# Editing a minibinder against transcription elongation factor GreA

The target is bacterial transcription elongation factor GreA: MVNDDVLYLTPEGLQQIKDELENIRTVRREEIAQKLEIAIKQGDLKENADYHDAKEEQGLLEARARQLEDMLRRAKVIEKKGPSNIVQVGSTVTVSEDGYDEMETYTIVGALEANPAQGKISNESPIGRALLGATKGSTVNASTPQGQIAFTIHDIS

The starting binder is: GLTHKEQRKIAFRIWQLLQDLIKALKRSEEETLKEHPGAPRLIVLIFKGIDAAEAAQSEIANTFF

Computed backbone of the complex, before any changes:
Amino acid sequence: MVNDDVLYLTPEGLQQIKDELENIRTVRREEIAQKLEIAIKQGDLKENADYHDAKEEQGLLEARARQLEDMLRRAKVIEKKGPSNIVQVGSTVTVSEDGYDEMETYTIVGALEANPAQGKISNESPIGRALLGATKGSTVNASTPQGQIAFTIHDIS
Amino acid sequence: GLTHKEQRKIAFRIWQLLQDLIKALKRSEEETLKEHPGAPRLIVLIFKGIDAAEAAQSEIANTFF
């Protein structure tokens, strides 16, 4: 994701990103620096596997830090404000798929907090996109790689 | 062929297995850092495993949900 898209997060999700970034900037950077120092003292950096492995670890850690910094820059914290007539990020929606009587419940969240096992689907997923902005009683079509799925919205909370 | 609902159920199970793997890899990272601080190759492999599992979870969510 290289554009200006907003990244929706709960307060807890934002704090987790901050904690991971702080751990990288402090604890993990110190650990890597120590690994590199030890490897350098062994000499012959061109043939030093410990040195090259530590450098690769450092690169991956720094790449992760850049990802977290980008997420913080794009983050928008959303707290659920209560029931609404319109599906929003944070809404919990009860739907039925056309042709089935069974109800499904989804909570619309930001991409990083998606957890299908808990019914949390991304606002960027096909079903999440289709549900956003819809009203109770309406039918929406989600366009997935597997085809179109029609859902009827029974409740928004 | 499978219905969309059946596909989502299978995708959910796969997503959960990937989550369990991520949790196990994060535990392995913590143990490795504590017990074997001079083993950067193992840490690199763990990072790669977590990244791949998270990428698969994202694709599952965007494909089936």
């Amino acid at each position: 994701m290289v554009n200006d898209d907003v990244l929706y997060l709960t307060p807890e999700g934002l704090q987790q990103i901050k904690d991971e970034l702080e751990n990288i900037r402090t604890v993990r950077r110190e650990e890597i620096a120590q690994k590199l120092e030890i490897a350098i003292k062994q000499g012959d950096l061109k043939e030093n596997a410990d040195y090259h492995d530590a450098k690769e670890e450092q690169g991956l850690l720094e790449a992760r830090a850049r990802q977290l910094e980008d997420m913080l820059r794009r983050a928008k914290v959303i707290e659920k404000k209560g029931p609404s007539n319109i599906v929003q990020v944070g809404s919990t929606v009860t739907v039925s798929e056309d042709g089935y009587d069974e109800m499904e419940t989804y909570t619309i969240v930001g991409a990083l907090e998606a957890n299908p096992a808990q019914g949390k689907i991304s606002n960027e997923s096909p079903i999440g996109r289709a549900l956003l902005g819809a009203t109770k009683g309406s039918t929406v079509n989600a366009s997935t790689p597997q085809g179109q799925i029609a859902f009827t919205i029974h409740d928004i909370s | 062929g499978l219905t969309h609902k059946e596909q989502r159920k299978i995708a959910f199970r796969i997503w959960q297995l990937l989550q369990d793997l991520i949790k196990a890899l994060k535990r392995s990272e913590e143990e490795t850092l504590k017990e074997h601080p001079g083993a950067p190759r193992l840490i690199v492999l763990i990072f790669k495993g977590i990244d791949a599992a998270e990428a698969a979870q994202s694709e599952i969510a965007n494909t089936f949900f």

All structures and outcomes here come from computation, and none has been measured in an experiment.

## F to M at position 47 and A to M at position 61

The mutant with F to M at position 47 and A to M at position 61 has higher predicted affinity than the start. The starting binder cannot be placed reliably on GreA, so there are no old contacts to compare. Both methionines sit on the binder's second helix: M47 lies against target L60 and L61, and M61 against target P116, I121, S122 and S125. Flexible hydrophobic side chains plausibly suit both patches, though neither edit can be credited alone. Both carry forward.

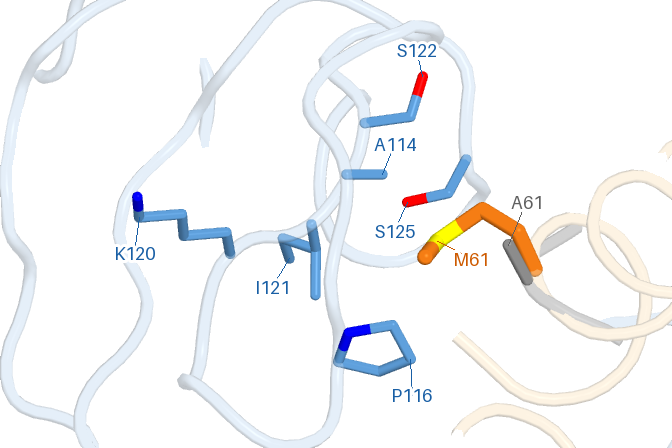
A to M at position 61, with the old side chain gray, the new one orange, and target residues including P116, I121, S122 and S125 blue. Each close-up shows one of several predicted models, with close polar atoms joined by dashes; the text follows the consensus of the predictions, so the two can differ.

## H to R at position 4 and M to N at position 61

The model suggests that H to R at position 4, together with M to N at position 61, hinders recognition of GreA. In the best design so far, H4 on the first helix rests against target Q146, G147 and I149, while M61 covers the patch around target I121. The mutant has no dependable placement. A short, polar asparagine may cover that patch poorly, but the arginine could also be responsible. Neither edit is kept.

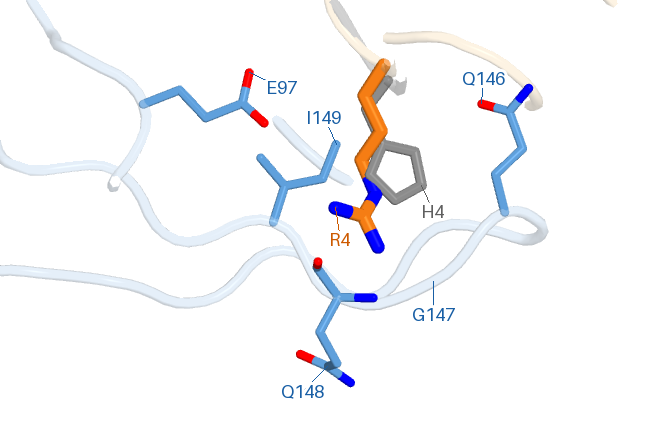
H to R at position 4, near target Q146, G147 and I149.

## P to S at position 40

When P to S at position 40 is modeled, the complex is greatly stabilized. This proline on the second helix touches only target D53. Serine keeps that contact and adds hydrogen bonds to target K35 and E57, while binder H4 loses contact with target G147. Proline cannot donate hydrogen bonds, so the gain probably comes from putting a small polar residue among these charged side chains. S40 joins the best design so far.

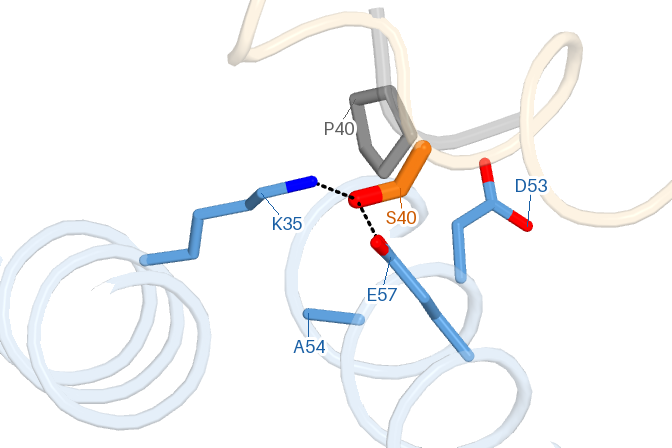
P to S at position 40, beside target K35, D53, A54 and E57.

## K to H at position 5

With K to H at position 5, predicted affinity is similar to that of the best design so far. K5, on the first helix, lies against target E102 and E104 and forms a salt bridge with E102. Histidine touches the same glutamates and substitutes a hydrogen bond to E102, which seems an even trade. Lysine stays.

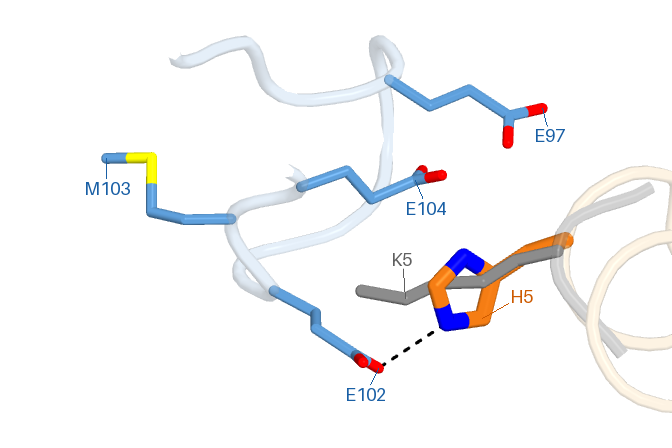
K to H at position 5, with target E97, E102, M103 and E104.

## F to A at position 65

According to the model, F to A at position 65 has little effect on recognition. The binder's terminal phenylalanine leans on target P116 and I121, and its backbone hydrogen bonds to target S125 and I127. Alanine keeps all of this except the P116 contact. Elsewhere, binder R8 picks up target I127 and binder F12 loses target A117. The backbone may matter more here than the ring. The edit is not kept.

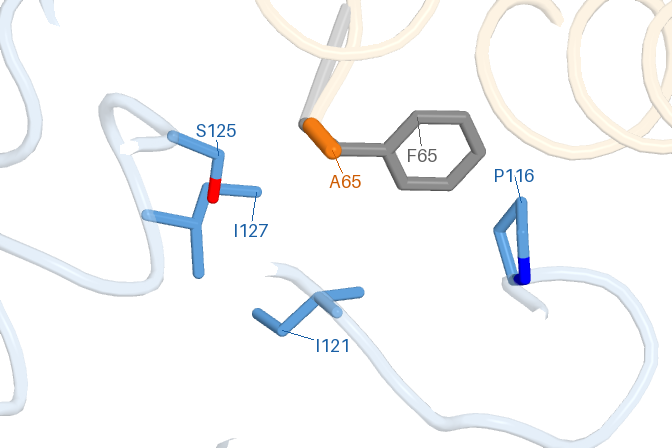
F to A at position 65, with target P116, I121, S125 and I127.

## K to E at position 5 and R to Y at position 8

Modeling K to E at position 5 with R to Y at position 8 gives a greatly destabilized complex. Beforehand, binder K5 pairs with target E102, and binder R8 forms salt bridges with target E97 and E104 and a hydrogen bond to Y106. Afterward, the binder has no reliable position. The likely reason is that the edits strip positive charge from an acidic patch and add a repelling glutamate, although their shares cannot be separated. Both are dropped.

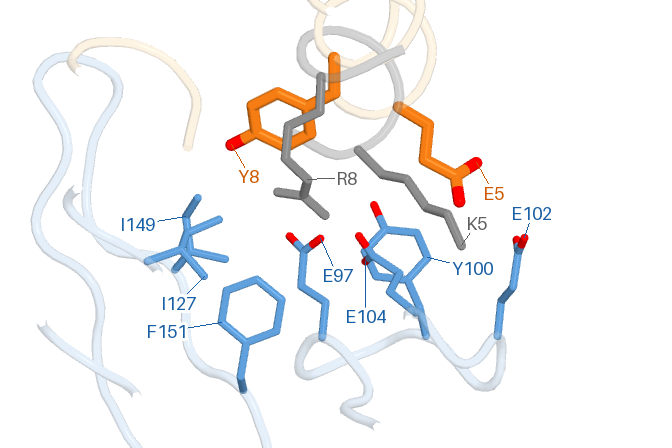
K to E at position 5 and R to Y at position 8, laid onto the earlier design's pose near target E97, E102 and E104.

## K to M at position 5

The mutant with K to M at position 5 is predicted to bind about as well as the best design so far. Methionine still lies along target E102 and E104 but cannot form lysine's salt bridge with E102. That suggests a positive charge is optional at this position. The design is unchanged.

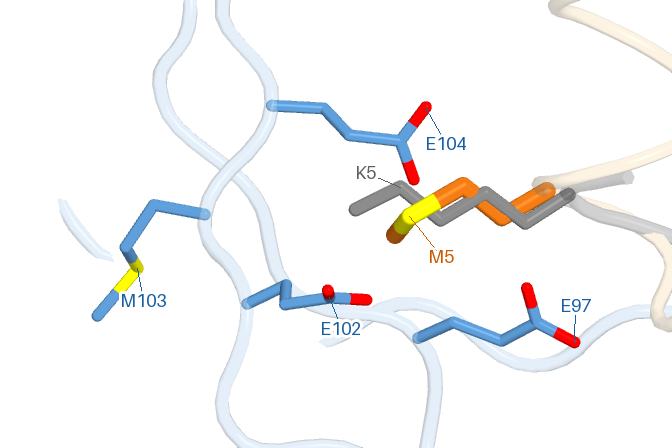
K to M at position 5, beside target E102, M103 and E104.

## V to R at position 44

The model indicates that V to R at position 44 hinders recognition. This valine on the second helix nestles against target E56, E57 and L60. Arginine makes salt bridges with target D53 and E56 but gives up the E57 contact, and binder K48 loses its own bridge to E56. Farther away, binder H4 regains target G147 and binder K5 pairs with target E104. Despite those additions, the long side chain probably fits less well and competes with K48. Valine stays.

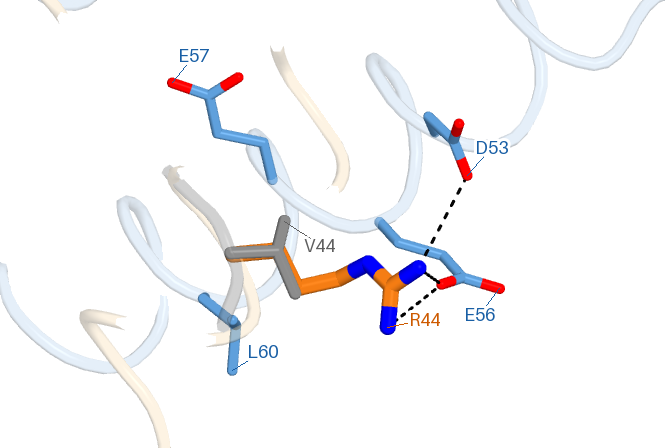
V to R at position 44, facing target D53, E56, E57 and L60.

## D to I at position 51

With D to I at position 51, the modeled complex is stabilized. The aspartate, on the second helix, has no consistent contact with GreA. Isoleucine only grazes target L60, and binder K48 stops touching that leucine, so the contacts do not really explain the gain. A nonpolar neighbor may suit L60 better, or removing aspartate may favor the helix. I51 carries forward.

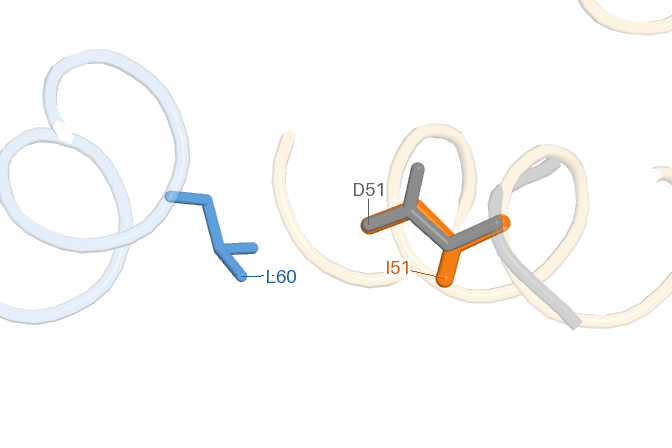
D to I at position 51, near target L60.

## K to R at position 5

For K to R at position 5, computed affinity is close to that of the best design so far. Lysine at this stage contacts only target E102, with which it forms a salt bridge. Arginine reaches target Y100, E102 and E104, pairs with both glutamates and hydrogen bonds to the E102 backbone. The richer network brings no clear benefit, perhaps because water competes for these polar groups. Lysine is retained.

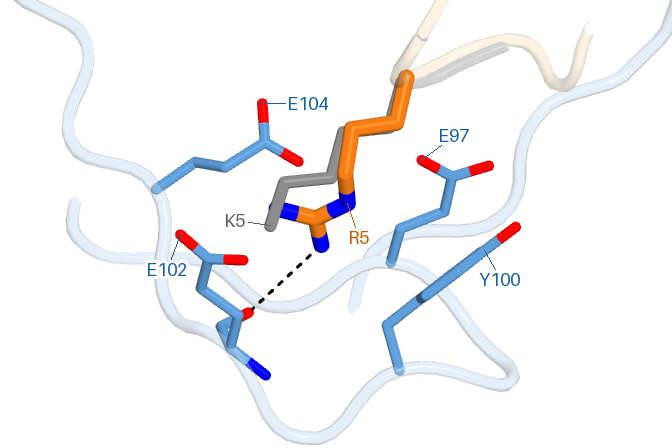
K to R at position 5, with target E97, Y100, E102 and E104.

## W to Q at position 15

In the model, W to Q at position 15 leaves recognition about the same. The tryptophan, on the first helix, covers target loop residues A114, N115 and P116, whereas glutamine touches only P116. Meanwhile binder K5, R8 and Q16 gain contacts with target Y100, F151 and A117, respectively. Either these compensate or the large ring adds little. The edit is not adopted.

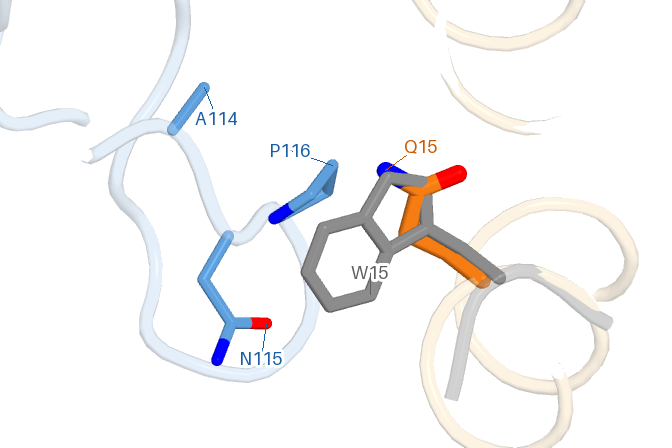
W to Q at position 15, beside target A114, N115 and P116.

## I to T at position 43 and F to V at position 65

When I to T at position 43 and F to V at position 65 are modeled together, the complex is essentially unaffected. On the second helix, threonine touches target E57 as isoleucine does. V65 rests on target I121 and S125 and keeps the backbone bond to I127, but loses the P116 contact and the hydrogen bond to S125. Binder R8 gains target I127, while binder F12 and M61 lose target A117 and I121, respectively. The smaller side chains seem tolerated as a pair, but neither is kept.

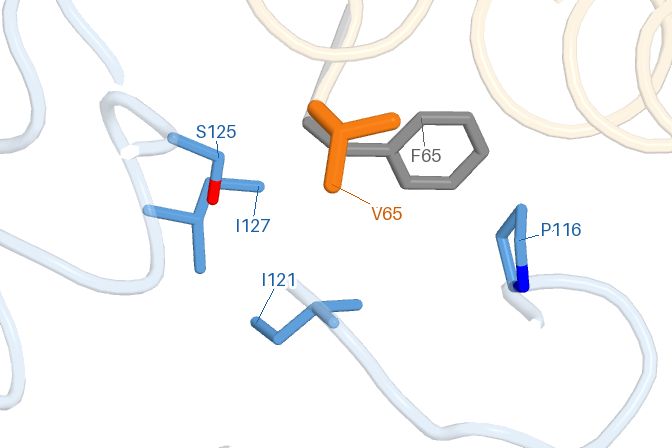
F to V at position 65, with target P116, I121, S125 and I127.

## T to H at position 63 and F to V at position 65

The mutant with T to H at position 63 and F to V at position 65 has predicted affinity similar to that of the best design so far. T63, late in the second helix, sits against target P145 and Q146, while histidine only brushes target P126, T144 and P145. V65 again keeps target I121 and the backbone bond to I127. Binder K5 and R8 gain target E104 and F151, respectively, and binder F12 loses target A117. This end of the binder appears able to absorb small rearrangements. Neither edit carries forward.

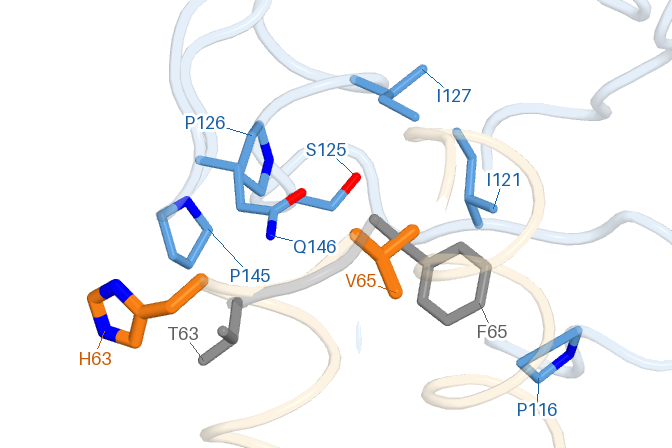
T to H at position 63 and F to V at position 65, near target I121, S125, I127, P145 and Q146.

## V to W at position 44

The model suggests that V to W at position 44 impairs recognition. Tryptophan keeps valine's contacts with target E56 and L60 but loses E57, while binder K48 regains L60. Arginine also loses E57, so the shared problem is plausibly size, with compact valine sitting better against this target helix. Valine stays.

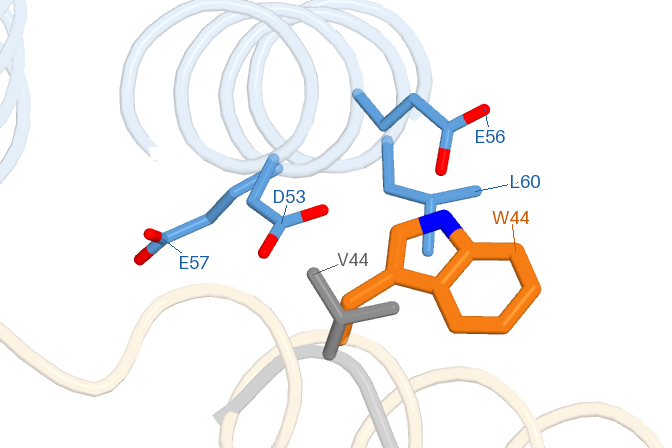
V to W at position 44, facing target D53, E56, E57 and L60.

## S to Y at position 40

S to Y at position 40 destabilizes the modeled complex. Tyrosine leans on target K35 and D50, giving up serine's hydrogen bonds to K35 and E57 and its contact with D53. The backbone bond from binder P37 to target K35 also disappears. Binder V44 loses target L60 and binder W15 loses target A114, although binder M47 gains target E57. The ring is probably too bulky to preserve the local hydrogen bonding. Serine is retained.

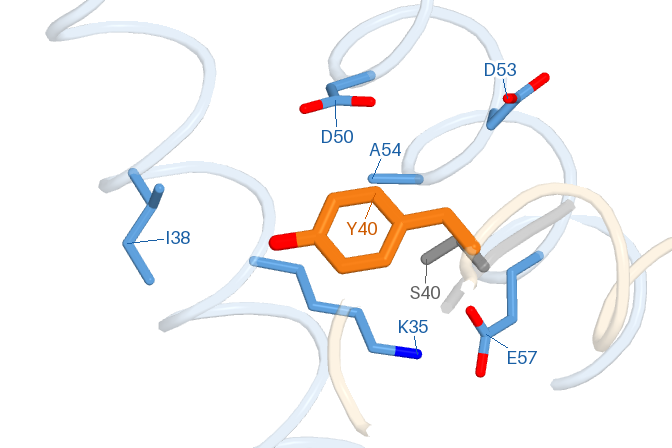
S to Y at position 40, among target K35, D50, D53 and E57.

## W to T at position 15

With W to T at position 15, expected affinity is similar to that of the best design so far. Threonine keeps target P116 and lets go of A114 and N115. Binder K5, R8 and Q16 make the same new contacts as in the glutamine mutant, though R8 loses its hydrogen bond to target Y106. Broad coverage of this loop again looks dispensable. The design is unchanged.

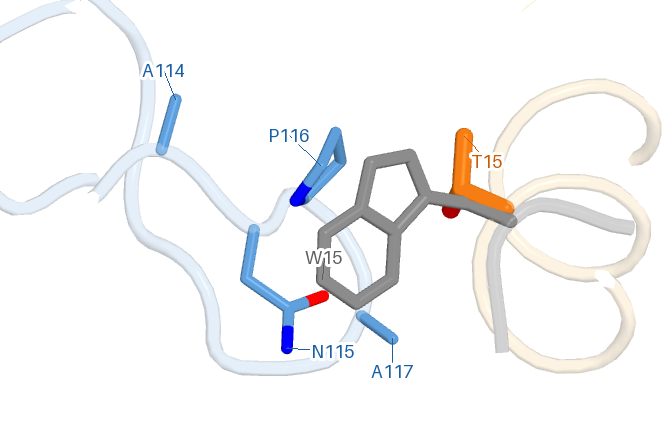
W to T at position 15, beside target A114, N115, P116 and A117.

## W to H at position 15 and M to V at position 47

The model finds that W to H at position 15, combined with M to V at position 47, hardly affects recognition. H15 retains only target P116 from tryptophan's contacts, and V47 keeps target L60 but not L61. Binder K5 gains target Y100, and binder S40 now also rests against target E57. A shorter hydrophobic residue seems adequate at position 47, at least in this pairing. Neither edit is kept.

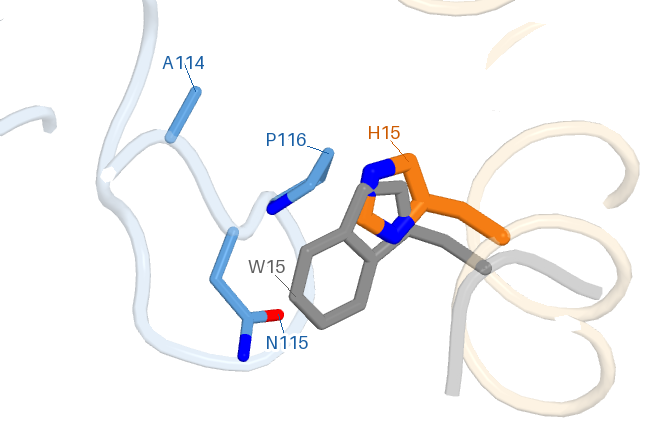
W to H at position 15, beside target A114, N115 and P116.

## The final design and what GreA wants from a binder

The best design overall combines P to S at position 40, F to M at position 47, D to I at position 51 and A to M at position 61. It has a confidently modeled interface and is predicted to bind far better than the start.

Its sequence is: GLTHKEQRKIAFRIWQLLQDLIKALKRSEEETLKEHPGASRLIVLIMKGIIAAEAAQSEIMNTFF

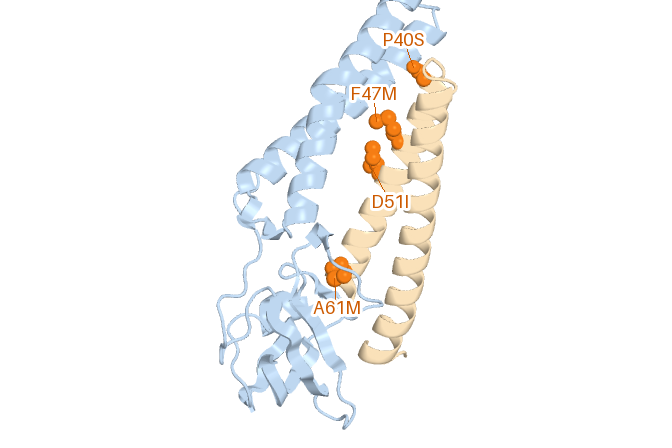
The whole final complex, with GreA pale blue, the binder pale orange and the side chains that differ from the start as orange spheres.

Along GreA's helices, the predictions favor a small hydrogen-bonding residue at binder position 40, facing target K35 and E57, and a compact hydrophobic one at 44. Binder R41 and K48 supply salt bridges to the acidic stretch at target D53 and E56. Nonpolar side chains at binder positions 47 and 51 appear to suit the area around target L60.

On the target's strands and loops, the favored designs have methionine at binder position 61, against target P116 and I121, and arginine at 8, against target E97 and E104, though neither position is edited alone. Binder positions 5, 15 and 65 tolerate several side chains, with the backbone at 65 holding on to target I127 in each case.

The predictions argue against bulky residues at 40 and 44, proline at 40 and aspartate at 51. They also disfavor combining R4 with N61 and, especially, presenting binder E5 and Y8 together to the target's acidic patch.